# Reading a nanobody interface on ribonuclease P protein component 2

A tryptophan sits on a helix of ribonuclease P protein component 2, offering a broad aromatic face and a ring nitrogen that can donate a hydrogen bond. Around it lie basic and hydrophobic helix residues and a nearby strand. This is the site our nanobody addresses.

The target sequence, which may cover only one domain, is: MMDKIKTLPSSYREKKRYIIFKIISDEPVSFEELVKAVWRSSINLLGILGVAKTNLRVFPELYDAKKKIFVVRCLPKDVELIRLSVALITEINKKSVCIYSLGVAGTLKSVKTKYYL

The starting nanobody is: EVQLQASGGGFVQPGGSLRLSCAASGATSNGLAMGWFRQAPGKEREFVSAIDLGGRTTHYYADSVKGRFTISRDNSKNTVYLQMNSLRAEDTATYYCAWLEIRSDGTLSIYWGQGTQVTVSS

The structures here are computed, so every effect on binding is a prediction rather than a measurement. Residues are numbered sequentially along each chain, not by an antibody scheme.

The tryptophan is target W39. At the start, the binder's CDR3 loop meets it through I102, G106 and L108, and also reaches target R57 and V58 on the strand. Binder D52, in CDR2, forms a salt bridge with target R40, while CDR1 and the framework add contacts along the helix. Each mutant is built on the current lead, the best design so far, and compared with it.

## 1. L100F, I102T and S109A

Together, these CDR3 mutations are predicted to improve binding. Phenylalanine at 100 rests against target I48, as leucine did, but offers a broader hydrophobic face. The smaller, more polar T102 keeps isoleucine's contacts with target V35, K36 and W39, and position 109 makes no steady contact before or after. Elsewhere, binder L32 gains target W39 and binder F47 loses target I48. No single mutation can take the credit, and all three enter the current lead.

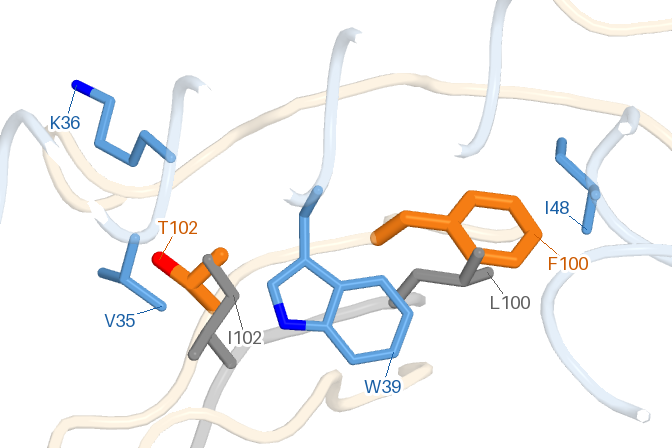
I102T and L100F beside target V35, K36, W39 and I48, with old side chains gray, new ones orange and target residues blue. The close-ups each come from a single predicted structure, whose polar contacts are dashed; the discussion ignores those that don't recur across predictions.

## 2. L108F

This CDR3 mutation is predicted to impair binding severely. Leucine lies against target W39, and phenylalanine keeps that contact while reaching target A52. Binder F37 gains target L49, but binder T102 loses target V35. The larger ring may shift the loop, though the contacts hardly explain so large a penalty. L108 stays.

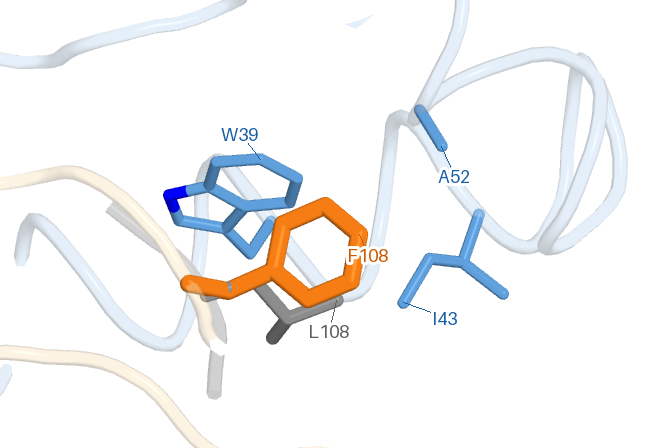
L108F with target W39, I43 and A52.

## 3. G106R

Arginine at this CDR3 position is predicted to impair binding greatly. The glycine's backbone hydrogen-bonds to target W39 and to the backbone of target V58, whereas the mutant cannot be placed reliably on the target. Such a close backbone approach probably leaves no room for a side chain, so the lead keeps G106.

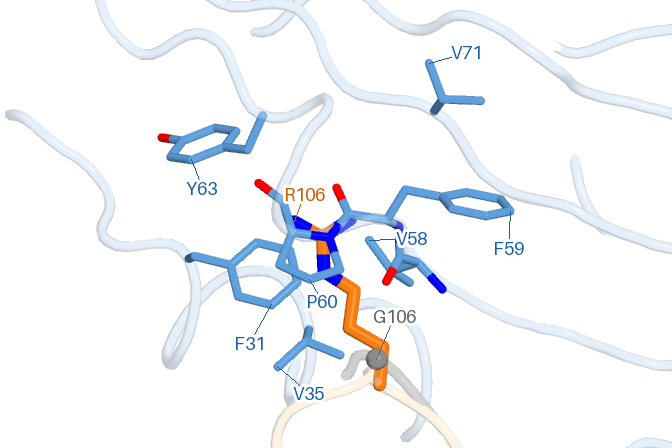
G106R laid onto the earlier design's pose, near target F31, V35, V58 and P60.

## 4. R56K, G106P and L108E

The combination is predicted to impair binding sharply, and it is set aside. In the lead, binder R56 in CDR2 only grazes target N44, G106 makes its backbone bonds, and L108 covers target W39. The mutant yields no dependable complex. Proline lacks a backbone NH and glutamate puts charge into a hydrophobic contact, so both are plausible culprits, but their effects cannot be separated.

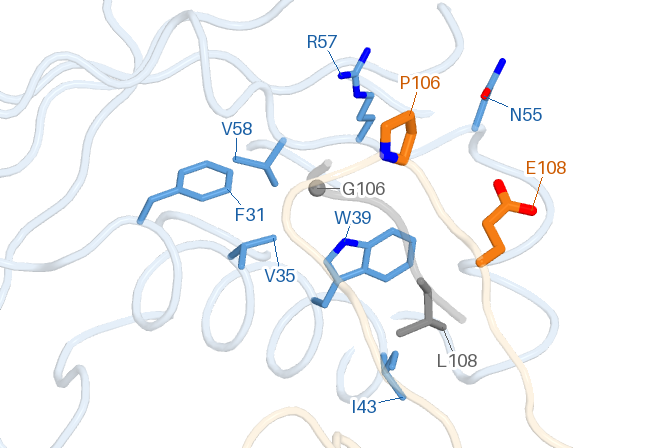
G106P and L108E laid onto the earlier design's pose, near target V35, W39, R57 and V58.

## 5. D105Y

A large predicted impairment of binding follows this CDR3 mutation. D105 hydrogen-bonds to target R57 through its backbone, and with tyrosine the binder's placement becomes uncertain. A backbone bond alone does not explain the side-chain preference. Aspartate may stabilize the loop's turn, or its charge may suit the nearby arginine. D105 is retained.

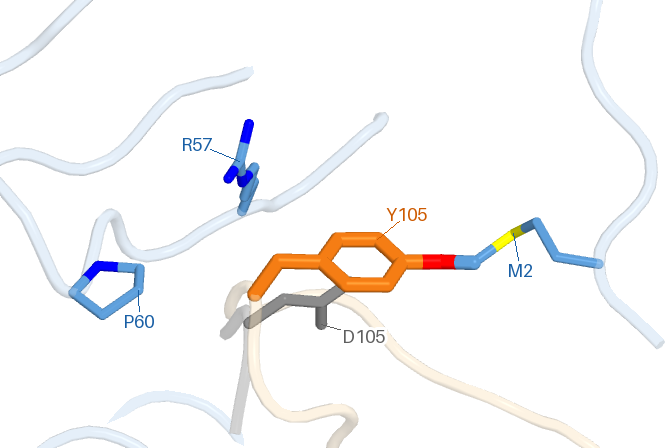
D105Y with target M2, R57 and P60.

## 6. G106W

Tryptophan here is predicted to impair binding drastically. Where glycine bonded to target W39 and V58, the model now offers no trustworthy arrangement. A neutral aromatic fares as poorly as arginine, which points toward crowding or backbone geometry rather than charge. The lead is unchanged.

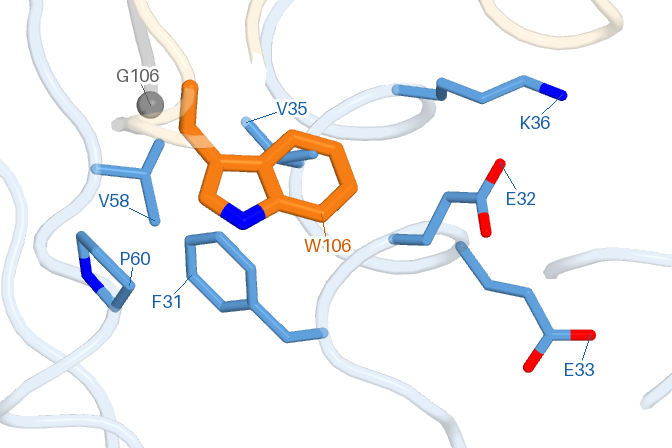
G106W laid onto the earlier design's pose, near target F31, V35, K36 and V58.

## 7. T107Y

This CDR3 mutation is predicted to improve binding. Threonine touches target R57, and tyrosine keeps that contact while extending to target K4. An aromatic ring suits long basic side chains, since it can lie along their carbon stems and interact with their positive charge. Binder Y111 also gains target M2, although binder R103 comes near the like-charged target K4. Y107 joins the current lead.

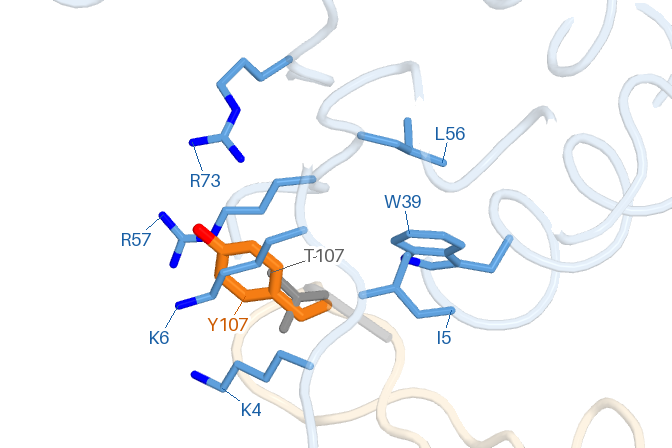
T107Y among target K4, W39, R57 and R73.

## 8. L32Y

In CDR1, tyrosine at 32 is predicted to impair binding heavily. The lead's leucine nestles among target K36, W39 and R40, but the mutant has no well-defined docking position. Although these neighbors could suit an aromatic chemically, the space between them is probably too tight for a rigid ring. L32 remains.

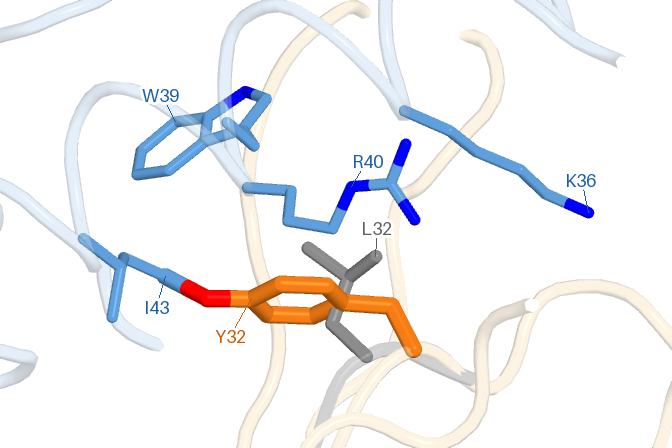
L32Y with target K36, W39, R40 and I43.

## 9. A33L

One position along, leucine is predicted to improve binding. Alanine only brushes target I48, whereas leucine reaches both I43 and I48, apparently filling spare room on a hydrophobic patch. Binder G31 also gains a backbone hydrogen bond to target K36, while binder Y60 loses contact with target G47. The current lead takes on L33.

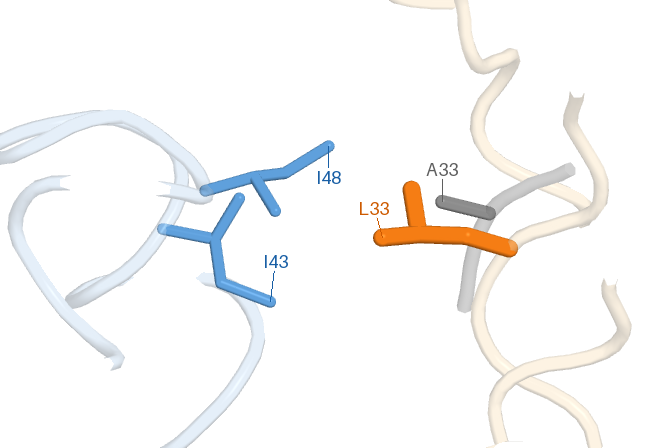
A33L beside target I43 and I48.

## 10. L108W

Binding is predicted to be strongly impaired by this CDR3 mutation. Like phenylalanine, tryptophan preserves leucine's contact with target W39 and adds target A52. The bond from binder G31 to target K36 disappears. Touching more of the target evidently need not mean fitting it better, and L108 is kept.

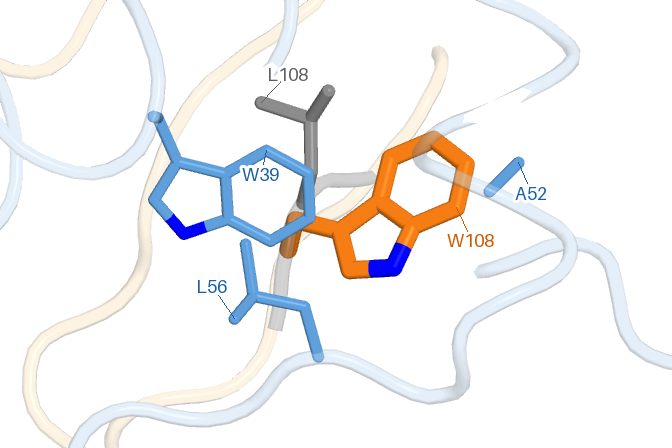
L108W near target W39, A52 and L56, with the old binder laid onto the new pose.

## 11. L108I

Isoleucine at the same position is predicted to impair binding severely. It touches target W39 just as leucine does, so the contacts do not explain the result. The two residues are isomers, which rules out bulk as a general account of position 108. More likely the site needs leucine's particular shape, with its branch farther from the backbone. The lead stands.

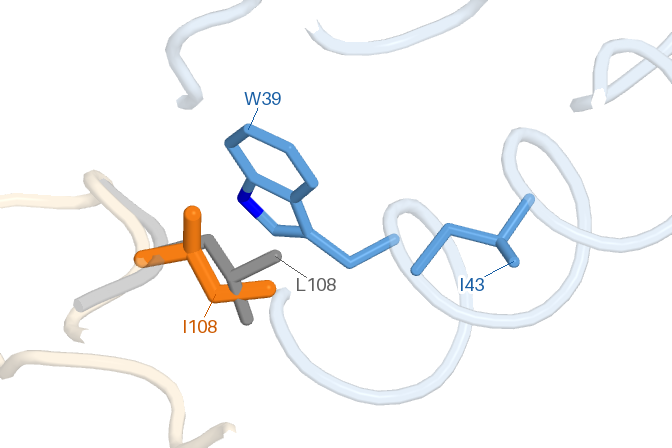
L108I with target W39 and I43.

## 12. A50E, F100Y and S104G

These mutations together are predicted to impair binding. In CDR2, alanine at 50 skims target I48, and glutamate skims both I43 and I48. In CDR3, Y100 keeps phenylalanine's contact with I48, and position 104 stays marginal to target F31 and P60. Binder L33 loses I48, binder Y60 loses I43, and binder G31 loses its bond to target K36. Polar groups may disturb the hydrophobic patch, but no mutation is isolated, and none is carried forward.

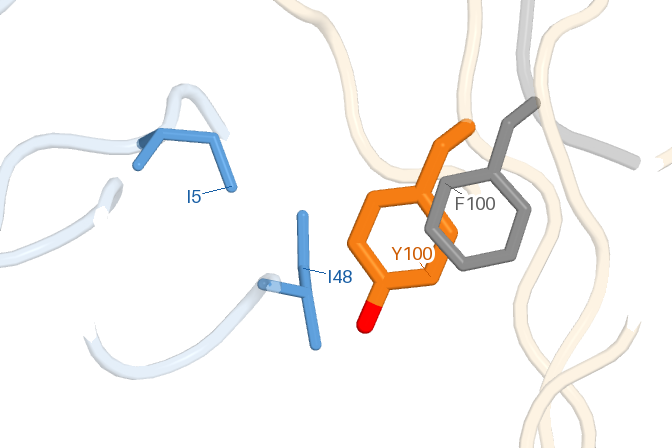
F100Y with target I5 and I48.

## 13. G54D, T102W and S104R

This set is predicted to impair binding by a wide margin. Glycine at 54 in CDR2 scarcely meets target R40, while aspartate forms a salt bridge with it. In CDR3, W102 keeps target V35 and K36 but trades W39 for E32, and R104 remains as peripheral as serine. Binder F37 gains target L49, but the G31 bond and Y60's contact with target I43 are lost again. The bulky tryptophan may displace the loop, though blame cannot be assigned. Despite the new salt bridge, all three are dropped.

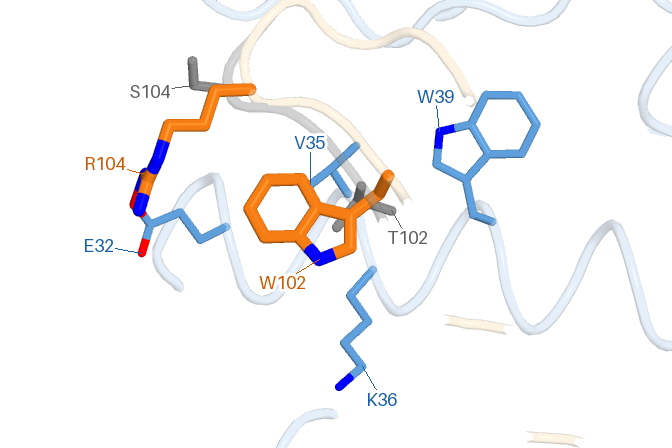
T102W and S104R with target E32, V35, K36 and W39.

## 14. G106L

With leucine at 106, binding is predicted to be greatly impaired. Glycine's bonds to target W39 and V58 again give way to an unresolved placement. Charged, aromatic and aliphatic replacements now agree, suggesting that this position needs glycine's small size or backbone freedom. G106 stays.

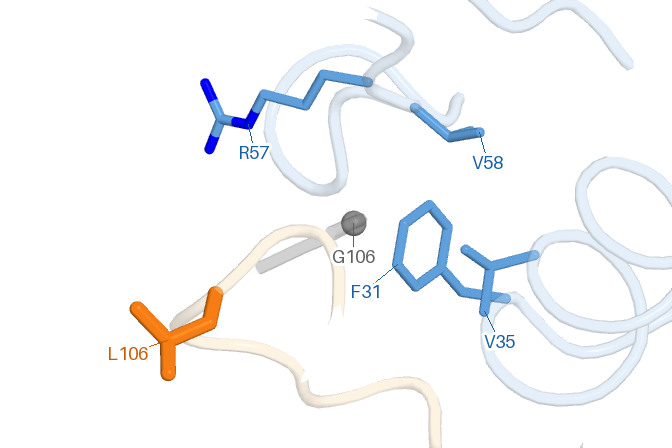
G106L laid onto the earlier design's pose, near target F31, V35, R57 and V58.

## 15. D52V

Valine at this CDR2 position is predicted to impair binding. Aspartate both lies against target R40 and pairs with its charge, while valine makes only glancing contact. Either the lost packing or the lost salt bridge could be responsible. The lead retains D52.

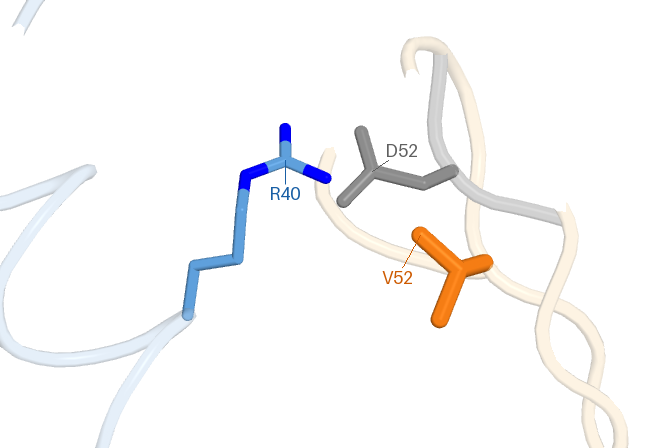
D52V beside target R40.

## 16. D52L

Leucine is also predicted to impair binding, and it is not adopted. It keeps close contact with target R40, and binder L53 gains a backbone hydrogen bond to that arginine, but the salt bridge is gone. Hydrophobic packing appears to be an inadequate substitute for the charge.

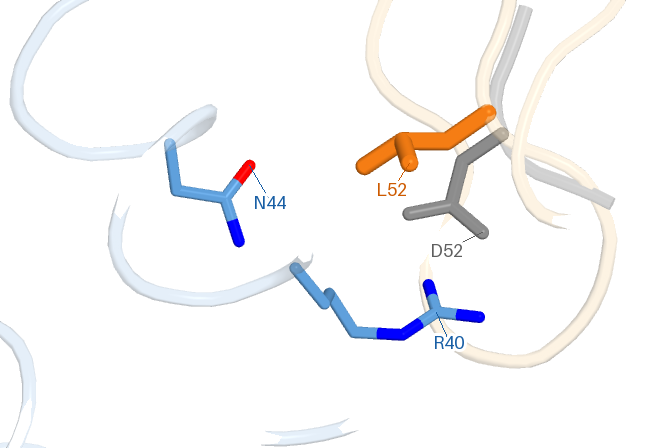
D52L with target R40 and N44.

## 17. D52E

Glutamate is predicted to leave binding essentially unchanged. It gives up aspartate's packing against target R40 but preserves the salt bridge. Read alongside valine and leucine, this suggests that negative charge matters more here than exact length. With no gain, D52 remains in the lead.

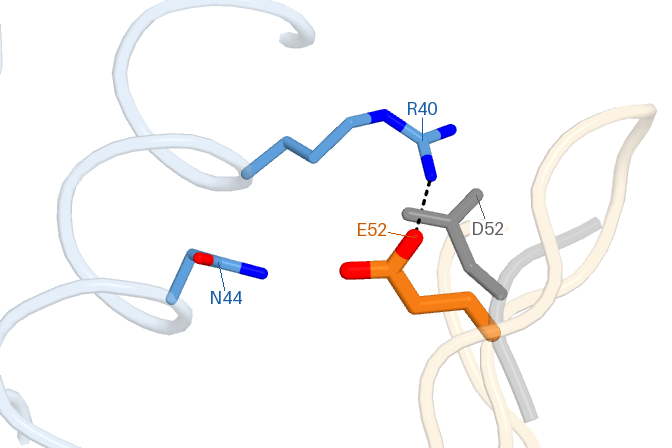
D52E with target R40 and N44.

## 18. D105V

This CDR3 mutation is predicted to impair binding profoundly. Aspartate's backbone bonds to target R57, whereas the valine mutant settles into no credible complex. Valine is much smaller than tyrosine, so size alone is an unlikely cause. Both remove the negative charge and may disturb the turn. D105 is kept.

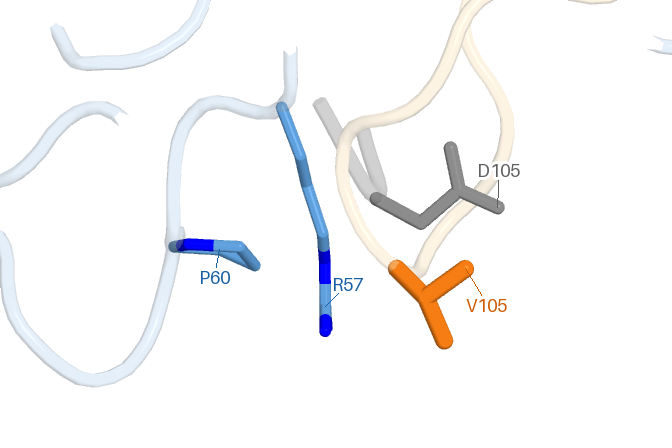
D105V with target R57 and P60.

## What this target wants from a binder

The best design overall is mutant 9, which carries A33L, L100F, I102T, T107Y and S109A. It is predicted to bind far better than the start, and its interface is modelled with confidence.

Its sequence is: EVQLQASGGGFVQPGGSLRLSCAASGATSNGLLMGWFRQAPGKEREFVSAIDLGGRTTHYYADSVKGRFTISRDNSKNTVYLQMNSLRAEDTATYYCAWFETRSDGYLAIYWGQGTQVTVSS

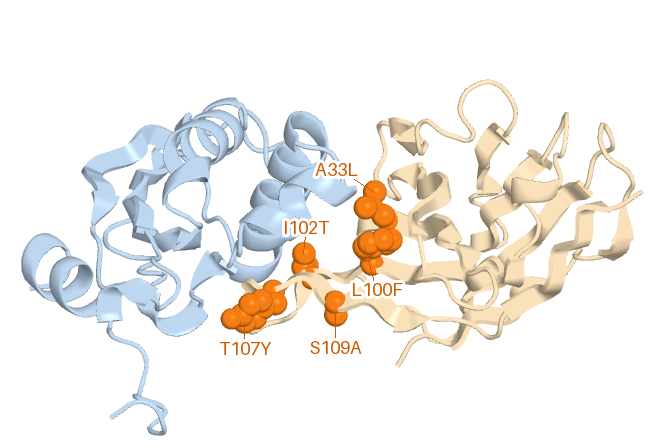
The final complex, with the target pale blue, the binder pale orange and side chains that differ from the start as orange spheres.

Around target W39 and the neighboring strand, the predictions favor a closely fitted CDR3. Keep binder G106 for its backbone bonds, D105 beside target R57, and L108 against the tryptophan. Tyrosine suits binder position 107, where the final model has it lying against target R57 and hydrogen-bonding to target R73.

Along the helix, they favor leucine at binder 32 against target W39 and R40, and an acid, either aspartate or glutamate, at binder 52 to pair with R40. Target I43 and I48 call for hydrophobic cover, supplied by binder L33 together with F47, Y60 and F100. Binder T102 fits against target V35, K36 and W39, although neither it nor F100 is tested alone.

The predictions argue against adding a side chain at binder 106, placing aromatics at 32 or 108, swapping L108 even for isoleucine, and replacing the acids at 52 or 105 with hydrophobic residues. They favor extra bulk only where there seems to be room to receive it, as at binder 33 and 107.